# Changes to an antibody Fv against BolA

Target, BolA protein: MTTATSKGDREARLRAILEAELAPASLEIIDDSHLHAGHAGAASGGSHYTVKIVSSRFEGLKLVMRHRLVYDAVHDMINKAEIHALAINATAPSELS

Starting Fv, with heavy (HC) and light (LC) chains each numbered sequentially: VH: EVQLQESGAELMKPGASVKISCKATGYGSTILLIEWIKQRPGHSLEWIGEIMVTEGDTYYNEKVKGKVTFTADASSNTAYMQLSSLTSEDSAVYYCARMRVGLDYWGQGTTLTVSS VL: DIELTQSPATLSVTPGDSVSLSCRASQSVGKNLHWYQQKSHESPRLLIKYASELESGIPSRFSGSGSGTDFTLSINSVETEDFGVYFCQQSKNETLTFGGGTKLDIK

Co-folded model of the target and the binder:
Amino acid sequence: MTTATSKGDREARLRAILEAELAPASLEIIDDSHLHAGHAGAASGGSHYTVKIVSSRFEGLKLVMRHRLVYDAVHDMINKAEIHALAINATAPSELS
Amino acid sequence: EVQLQESGAELMKPGASVKISCKATGYGSTILLIEWIKQRPGHSLEWIGEIMVTEGDTYYNEKVKGKVTFTADASSNTAYMQLSSLTSEDSAVYYCARMRVGLDYWGQGTTLTVSS
Amino acid sequence: DIELTQSPATLSVTPGDSVSLSCRASQSVGKNLHWYQQKSHESPRLLIKYASELESGIPSRFSGSGSGTDFTLSINSVETEDFGVYFCQQSKNETLTFGGGTKLDIK
């Protein structure tokens, strides 16, 4: 019921949005906020996530367009300061084989 | 918190080349996507292209094919734009801006004057 | 390329007036439409992102609406500091494009 609940709520929302918008075949979300705590106050104000996502929506797209699709999906969370920084690893399923 | 610092104003002769830099500070993400934008006096903003500083990937506006080259130094969070074969049509202010959810941070602009 | 057509080209107003600026896209951009203000001798500043999201630090008298091809930037009770040029910009496609701008002049 503490900070972990609030942290878990943001991560769960991020997962739900990415699943709904990008229909990933695989999705891993890593909360690495502790690795980027440059100021104690700033670290409590938002989260740093690494998103590793495999989606057919990325087929035929250059890396920059894949990143735009992810940002387009989560822009509301960024607007509400729930996400401070986002590292993206965006892969098309054909690139796995 | 993120700040983009561009290199200083340039006065160049036709036919020369120039390299403009854009250094990001206060950056808390591993992804840095920089857009380059041209504005001639009294004109609208013209998108030149983009570079993903962390990966080196580039994409150019077709209109600038052969005029512009982007490079980057990921270790210093710096993007570079080189303009070649300068003409008076290249005289403009050149902005770098970070793309994330819109162009949320802009450099101060680099004024390039090309005169004979 | 997706063309953005802004109208009117110039709008002269008295402080206190409410105004609306139009941006029309040549094809649908969904909500991927952003608005910028550029004051004389300054860099552009992001005002509205994703058609209607007010950027942090921007006064609440600014608002945005629309989706698809027709977008509006509204300024409720214009202030003298609002003088400048307003640009729309789309990010739907790999090629980013800007509108031609609307100049807001204070009478």

All structures and binding effects described here came from prediction, not measurement.

## Design 1: HC S29N, LC Y50L, LC L54F

LC Y50, in CDR-L2, hydrogen-bonded to target D72 and lay against D72 and H75. HC S29 and LC L54 only grazed target A85 and N79, respectively.

Predicted binding was severely impaired, and no reliable pose emerged. Leucine cannot supply tyrosine's hydrogen bond, a plausible cause, though the three changes could not be separated.

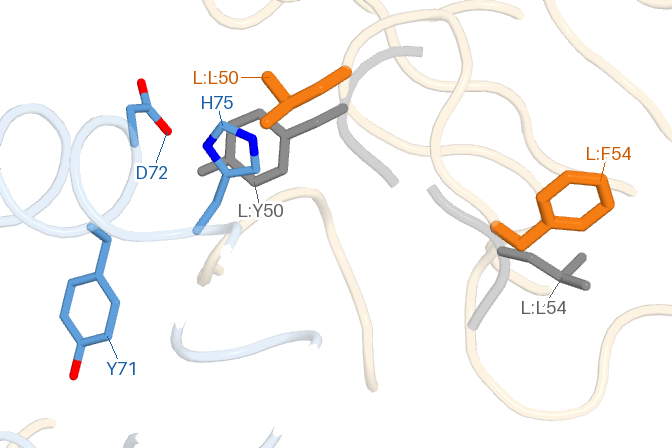
LC Y50L and L54F near target Y71, D72 and H75, with old side chains gray, new ones orange and target residues blue. Throughout, dashed lines are the polar contacts of just the one model drawn; some don't hold up in repeat predictions, and the text doesn't count them.

## Design 2: HC S29A, HC R100Q, LC S91D

HC R100, in CDR-H3, rested on target Y71. HC S29 brushed target A85, and LC S91 brushed R68.

The variant was predicted to lower affinity. HC Q100 kept Y71 and hydrogen-bonded to the target L86 backbone, while LC D91 formed a salt bridge with R68. HC A29 made no lasting contact, and HC I31 left target H67. The added polar contacts may not have repaid the cost of burying polar groups.

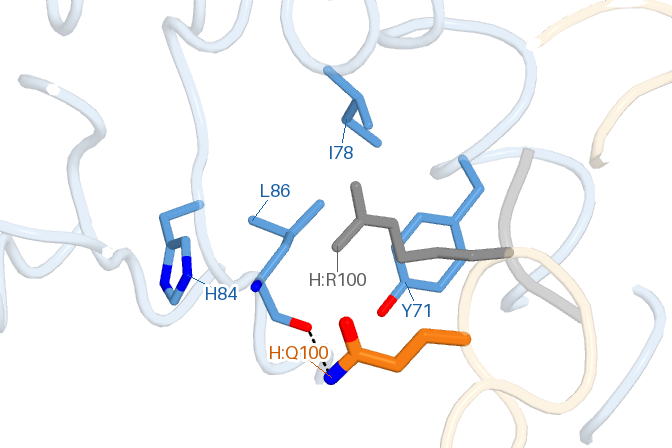
HC R100Q with target Y71, I78, H84 and L86.

## Design 3: HC S29A, HC R100I, HC V101A

In CDR-H3, HC R100 leaned on target Y71 and HC V101 on H75 and I78. HC S29 was marginal.

These changes yielded a binder expected to grip less firmly than the working design. The pose shifted, with HC I100 taking over H75 and I78 and HC A101 keeping only H75. CDR-H1 gained contacts with target Y71, A81 and H84, but the heavy chain lost packing on L63, V64 and H67, which probably mattered more.

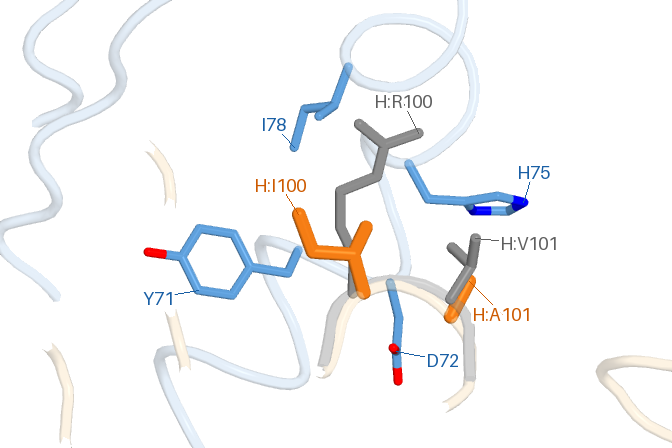
HC R100I and V101A with target Y71, D72, H75 and I78, the old binder overlaid on the new pose.

## Design 4: LC Y50R, LC N93Y, LC L96V

LC Y50 engaged target D72 and H75. In CDR-L3, LC N93 made a backbone hydrogen bond to target R68, and LC L96 lay against it.

The sequence bound with about unchanged tightness in the model and was not kept. LC R50 formed a salt bridge with D72 and a hydrogen bond with H75, apparently standing in for tyrosine. LC Y93 retained the backbone bond, while the shorter LC V96 scarcely reached R68.

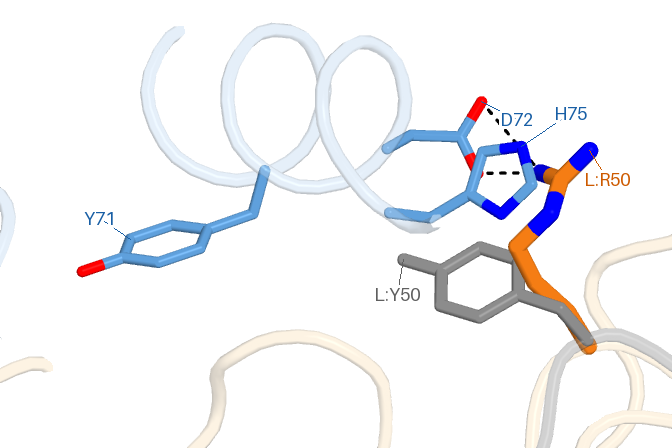
LC Y50R with target Y71, D72 and H75.

## Design 5: HC Y59F, HC V101Y, LC Y50S

HC V101 sat against target H75 and I78, LC Y50 held D72 and H75, and HC Y59 skimmed K62.

Next to the working design, the variant was predicted to bind far worse. It had no dependable pose. Tyrosine may have crowded HC position 101, and serine was probably too short to replace LC Y50.

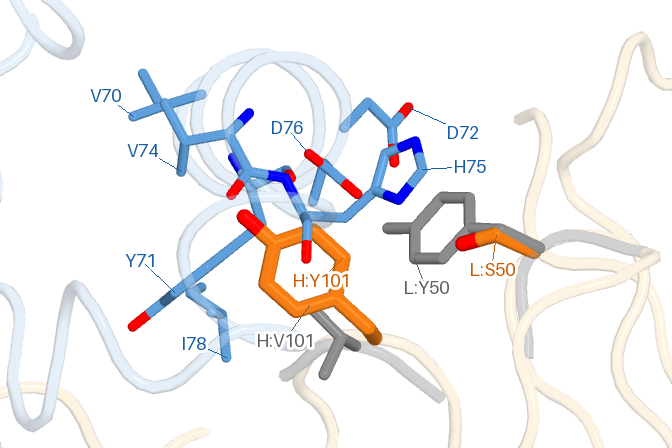
HC V101Y and LC Y50S, overlaid on the earlier pose, near target Y71, D72, H75 and I78.

## Design 6: HC E50Y, HC M52W, LC L96E

In CDR-H2, HC E50 formed a salt bridge with target R68 and touched V64, while HC M52 covered L63, V64 and H67. LC L96 flanked R68.

The changes greatly weakened computed binding, leaving the pose uncertain. Removing the salt bridge and placing two large rings against the target helix could both have contributed.

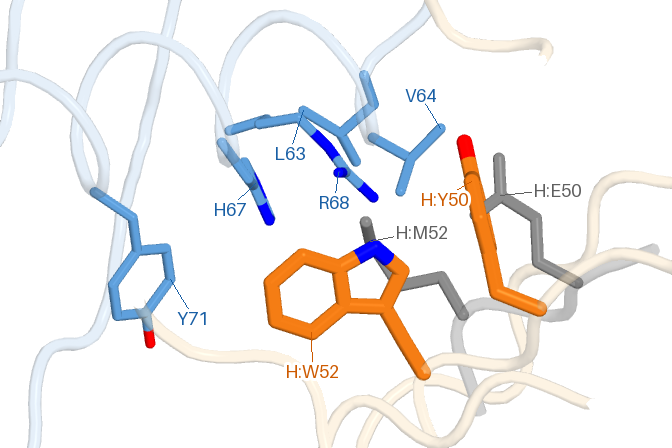
HC M52W and E50Y with target L63, V64, H67, R68 and Y71.

## Design 7: HC S29T, HC R100V, LC Y50Q

HC R100 contacted target Y71, LC Y50 bonded to D72, and HC S29 hardly met the target.

Modelled binding was heavily impaired. HC V100 and LC Q50 made only glancing contacts, HC T29 made no steady one, and packing on target H67 and I78 receded. A new salt bridge from HC E35 to target R68 apparently could not offset this loosening.

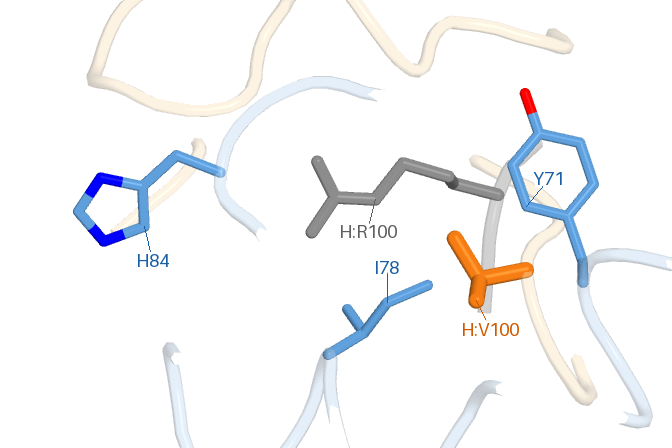
HC R100V with target Y71, I78 and H84.

## Design 8: HC R100I, LC L54Q, LC L96I

HC R100 lay on target Y71 and LC L96 on R68, while LC L54 just reached N79.

The prediction classed this variant as affinity-lowering. HC I100 kept Y71 and added I78, and both light-chain replacements touched what their predecessors had. The contacts did not explain the decline.

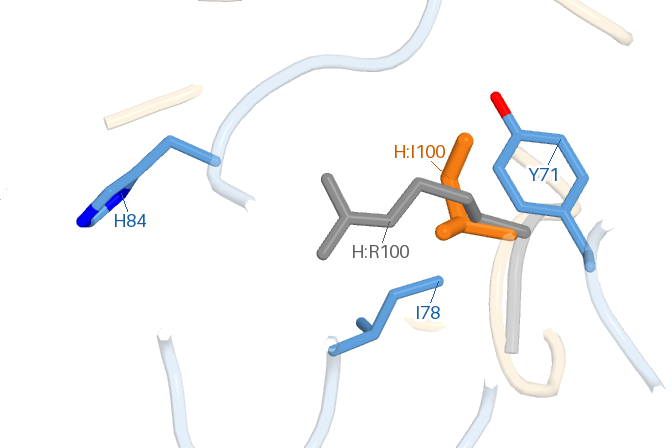
HC R100I beside target Y71, I78 and H84.

## Design 9: HC S29V, LC E53K, LC K92Y

LC E53, in CDR-L2, hydrogen-bonded to target H75 and touched N79, but sat near the like-charged D76. HC S29 and LC K92 grazed target A85 and M65, respectively.

The resulting binder was expected to grip much less firmly, and no trustworthy pose was found. Lysine might have complemented D76, but it cannot accept a hydrogen bond from H75. The other changes could equally have been responsible.

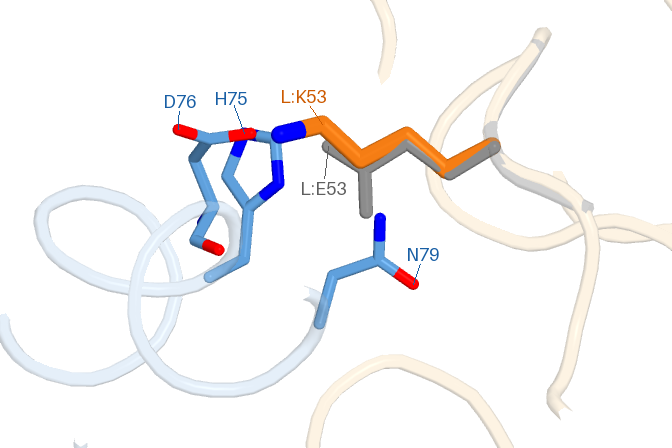
LC E53K, overlaid on the earlier pose, with target H75, D76 and N79.

## Design 10: HC T30E, LC G30S, LC L96Q

HC T30 and LC G30, each in its chain's first CDR, had no stable target contact. LC L96 rested against target R68.

The sequence was predicted to bind more tightly and became the working design, carrying all three changes forward. HC E30 hydrogen-bonded to target Y71 and the L86 backbone and touched A85. LC Q96 stayed on R68, and LC S30 remained unengaged. HC D57 also gained contact with target K62 and bonds to the L63 and V64 backbone. Glutamate's longer reach and this firmer CDR-H2 attachment were plausible contributors.

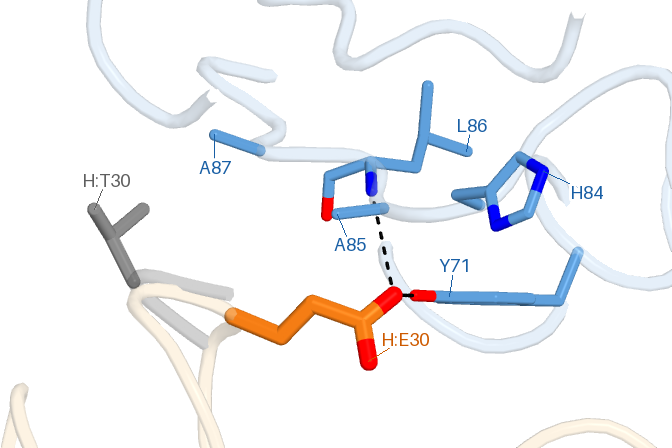
HC T30E with target Y71, H84, A85, L86 and A87.

## Design 11: LC N93R, LC E94S, LC Q96L

All three CDR-L3 residues met target R68, LC N93 and E94 through backbone hydrogen bonds and LC Q96 through packing. LC E94 also touched target M65.

Compared with the working design, the variant bound worse in the model. Those contacts survived, but HC E30 lost its bond to target L86 and HC D57 its packing on V64. Adding positive charge and removing negative charge near R68 may have been unfavorable.

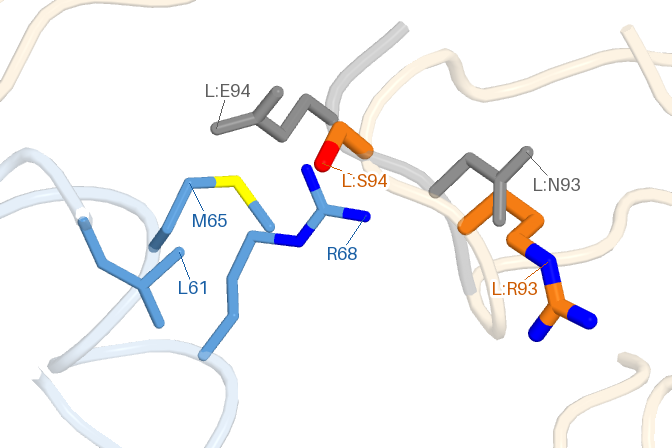
LC E94S and N93R with target L61, M65 and R68.

## Design 12: HC M52L, HC M99N, HC V101A

HC M52 spanned target L63, V64 and H67, HC M99 skimmed H67, and HC V101 met H75 and I78.

The changes strengthened predicted binding, and all three entered the working design. HC L52 kept L63 and H67, HC A101 kept H75 and I78, and HC N99 grazed R68. New contacts joined HC Y27 to target A40, HC L33 to R68, and HC R100 to the I83 backbone, although HC E30 left Y71, A85 and L86. Smaller side chains may have let the loops settle differently. HC V101A had also appeared in the weaker design 3, so it could not be credited alone.

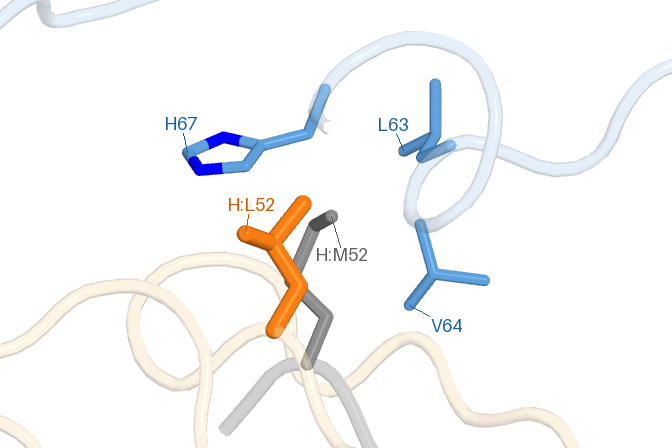
HC M52L with target L63, V64 and H67.

## Design 13: HC L33I, HC R100F, LC E94Q

HC L33, in CDR-H1, covered target V64, H67 and R68. HC R100 now lay on target I78 and H84 and bonded to the I83 and H84 backbone. LC E94 met target M65 and R68.

Computed binding was essentially unchanged, so the working design stood. HC F100 packed against Y71, I78 and H84, perhaps compensating for the lost hydrogen bonds. HC I33 touched V64 and Y71, and LC Q94 preserved glutamate's contacts.

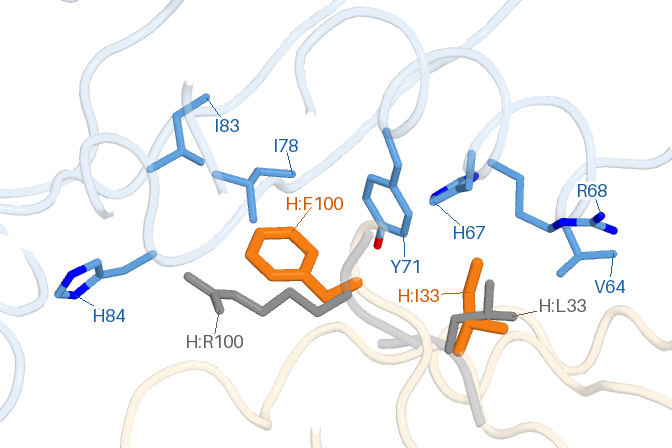
HC R100F and L33I with target V64, H67, R68, Y71, I78, I83 and H84.

## Design 14: HC L33I, HC Y59E, LC Y50N

HC L33 lay across target V64, H67 and R68, HC Y59 brushed K62 and V64, and LC Y50 held D72 and H75.

The variant was modelled as affinity-lowering. HC I33 kept leucine's contacts. HC E59 gained a salt bridge with K62, but HC D57 lost its own, suggesting a mere exchange of partners. LC N50 lost D72 and scarcely reached H75, a likely cost.

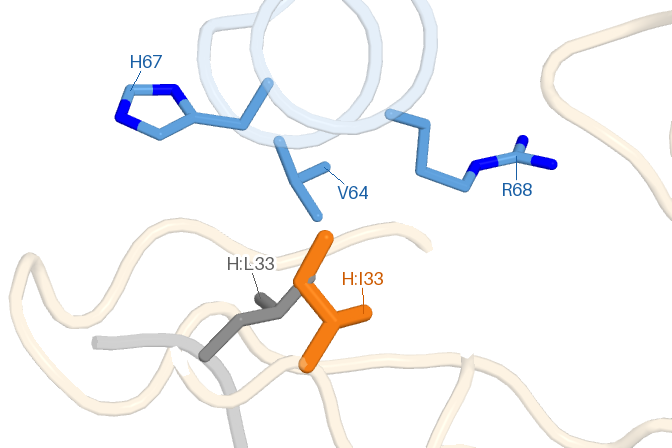
HC L33I with target V64, H67 and R68.

## Design 15: HC Y27K, HC L32Q, LC S91D

In CDR-H1, HC Y27 touched target A40 and bonded to its backbone, while HC L32 rested on H67. LC S91 made a backbone hydrogen bond to target R68.

This binder was expected to grip about as firmly as the working design and was not adopted. HC Q32 kept H67 and added hydrogen bonds to target Y71 and the L86 backbone. HC K27 disengaged, and LC D91 kept its bond but sat near the like-charged target D72. Gains and losses may have cancelled.

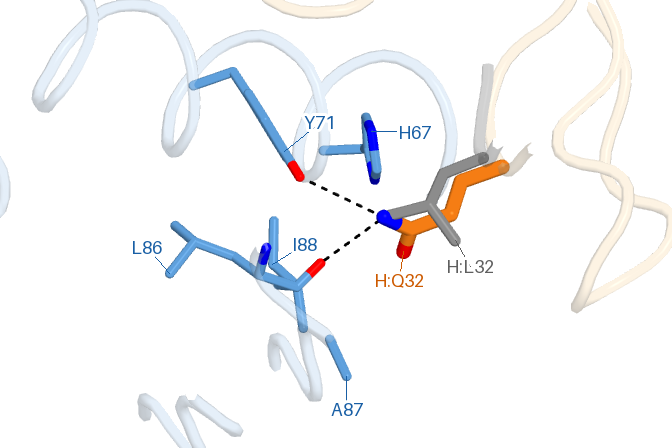
HC L32Q with target H67, Y71, L86, A87 and I88.

## Design 16: HC D57E, LC Y50D, LC S91N

HC D57 formed a salt bridge with target K62 and hydrogen bonds to the L63 and V64 backbone. LC Y50 bonded to target D72, and LC S91 to R68.

The sequence was predicted to bind far more loosely, with no credible pose. LC D50 probably faced repulsion from D72, and HC E57 may have been too long for aspartate's close-fitting network.

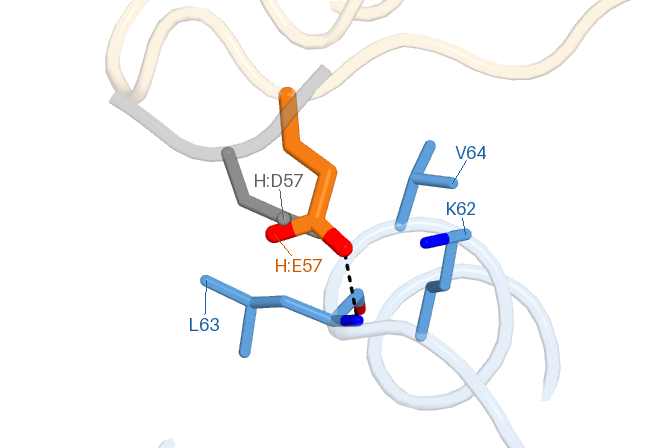
HC D57E with target K62, L63 and V64.

## Design 17: HC A101V, LC K49L, LC Y50L

HC A101 sat against target H75 and I78. The framework residue LC K49 hydrogen-bonded to target N79, and LC Y50 to D72.

Beside the working design, the variant's computed binding was much worse. HC V101 met Y71 and H75, LC L49 disengaged, and LC L50 kept only H75. Replacing neighboring hydrogen-bond donors with leucine probably cost the hold on this polar stretch.

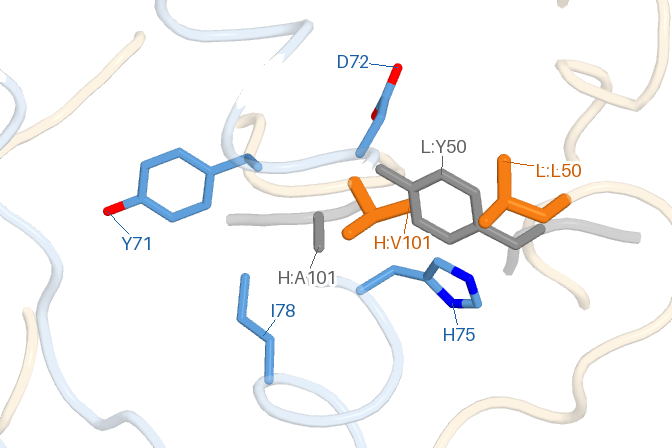
HC A101V and LC Y50L with target Y71, D72, H75 and I78.

## Design 18: HC L52I, LC N32F, LC K92P

HC L52 lay on target L63 and H67. LC N32, in CDR-L1, hydrogen-bonded to target D72, and LC K92 grazed M65.

The changes weakened modelled binding. HC I52 added V64, and LC P92 brushed target R68. LC F32 touched D72 but could not hydrogen-bond to it, a plausible penalty alongside lost heavy-chain packing on target A40, K62 and H67.

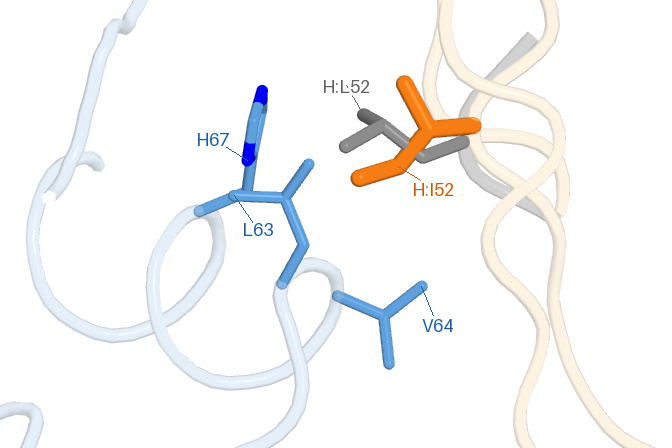
HC L52I with target L63, V64 and H67.

## What the predictions favored against BolA

Design 12 was the best overall, with a confidently modelled interface and far better predicted binding than the start. It carried HC T30E, M52L, M99N and V101A, with LC G30S and L96Q.

Final sequence: VH: EVQLQESGAELMKPGASVKISCKATGYGSEILLIEWIKQRPGHSLEWIGEILVTEGDTYYNEKVKGKVTFTADASSNTAYMQLSSLTSEDSAVYYCARNRAGLDYWGQGTTLTVSS VL: DIELTQSPATLSVTPGDSVSLSCRASQSVSKNLHWYQQKSHESPRLLIKYASELESGIPSRFSGSGSGTDFTLSINSVETEDFGVYFCQQSKNETQTFGGGTKLDIK

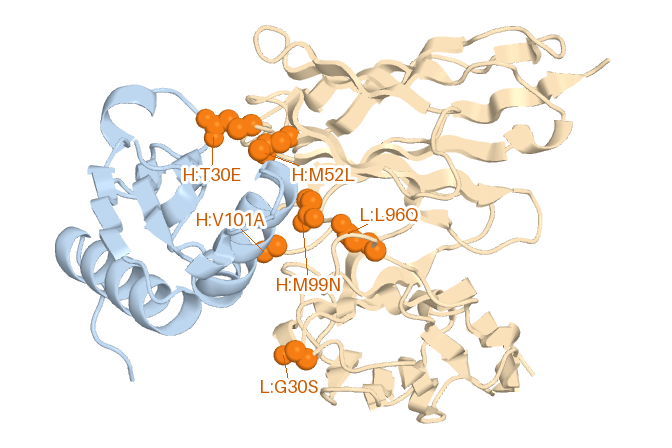
The final complex, with the target pale blue, the binder pale orange and side chains that differ from the start as orange spheres.

Every design combined changes, so single-position preferences remained inferences. The predictions favored medium-sized hydrophobic residues at HC 32, 33 and 52 against target L63, V64 and H67, though HC Q32 appeared tolerable. They favored acids at HC 50 and 57, facing target R68 and K62, and glutamate at HC 30, which ended up bonded to target H48 and H84. CDR-L3 held R68 largely through backbone bonds, with LC Q96 alongside.

The target's D72, H75 and N79 suited polar partners: LC N32, K49, Y50 and E53. Only arginine replaced LC Y50 in a design without predicted loss. In CDR-H3, a small residue suited HC 101 against target H75 and I78, while HC 100 suited a large one, arginine or possibly phenylalanine.

The predictions argued against short, aliphatic or acidic replacements for LC Y50, bulky rings at HC 50, 52 and 101, added positive charge near target R68, and giving up hydrogen bonds to target D72 and N79.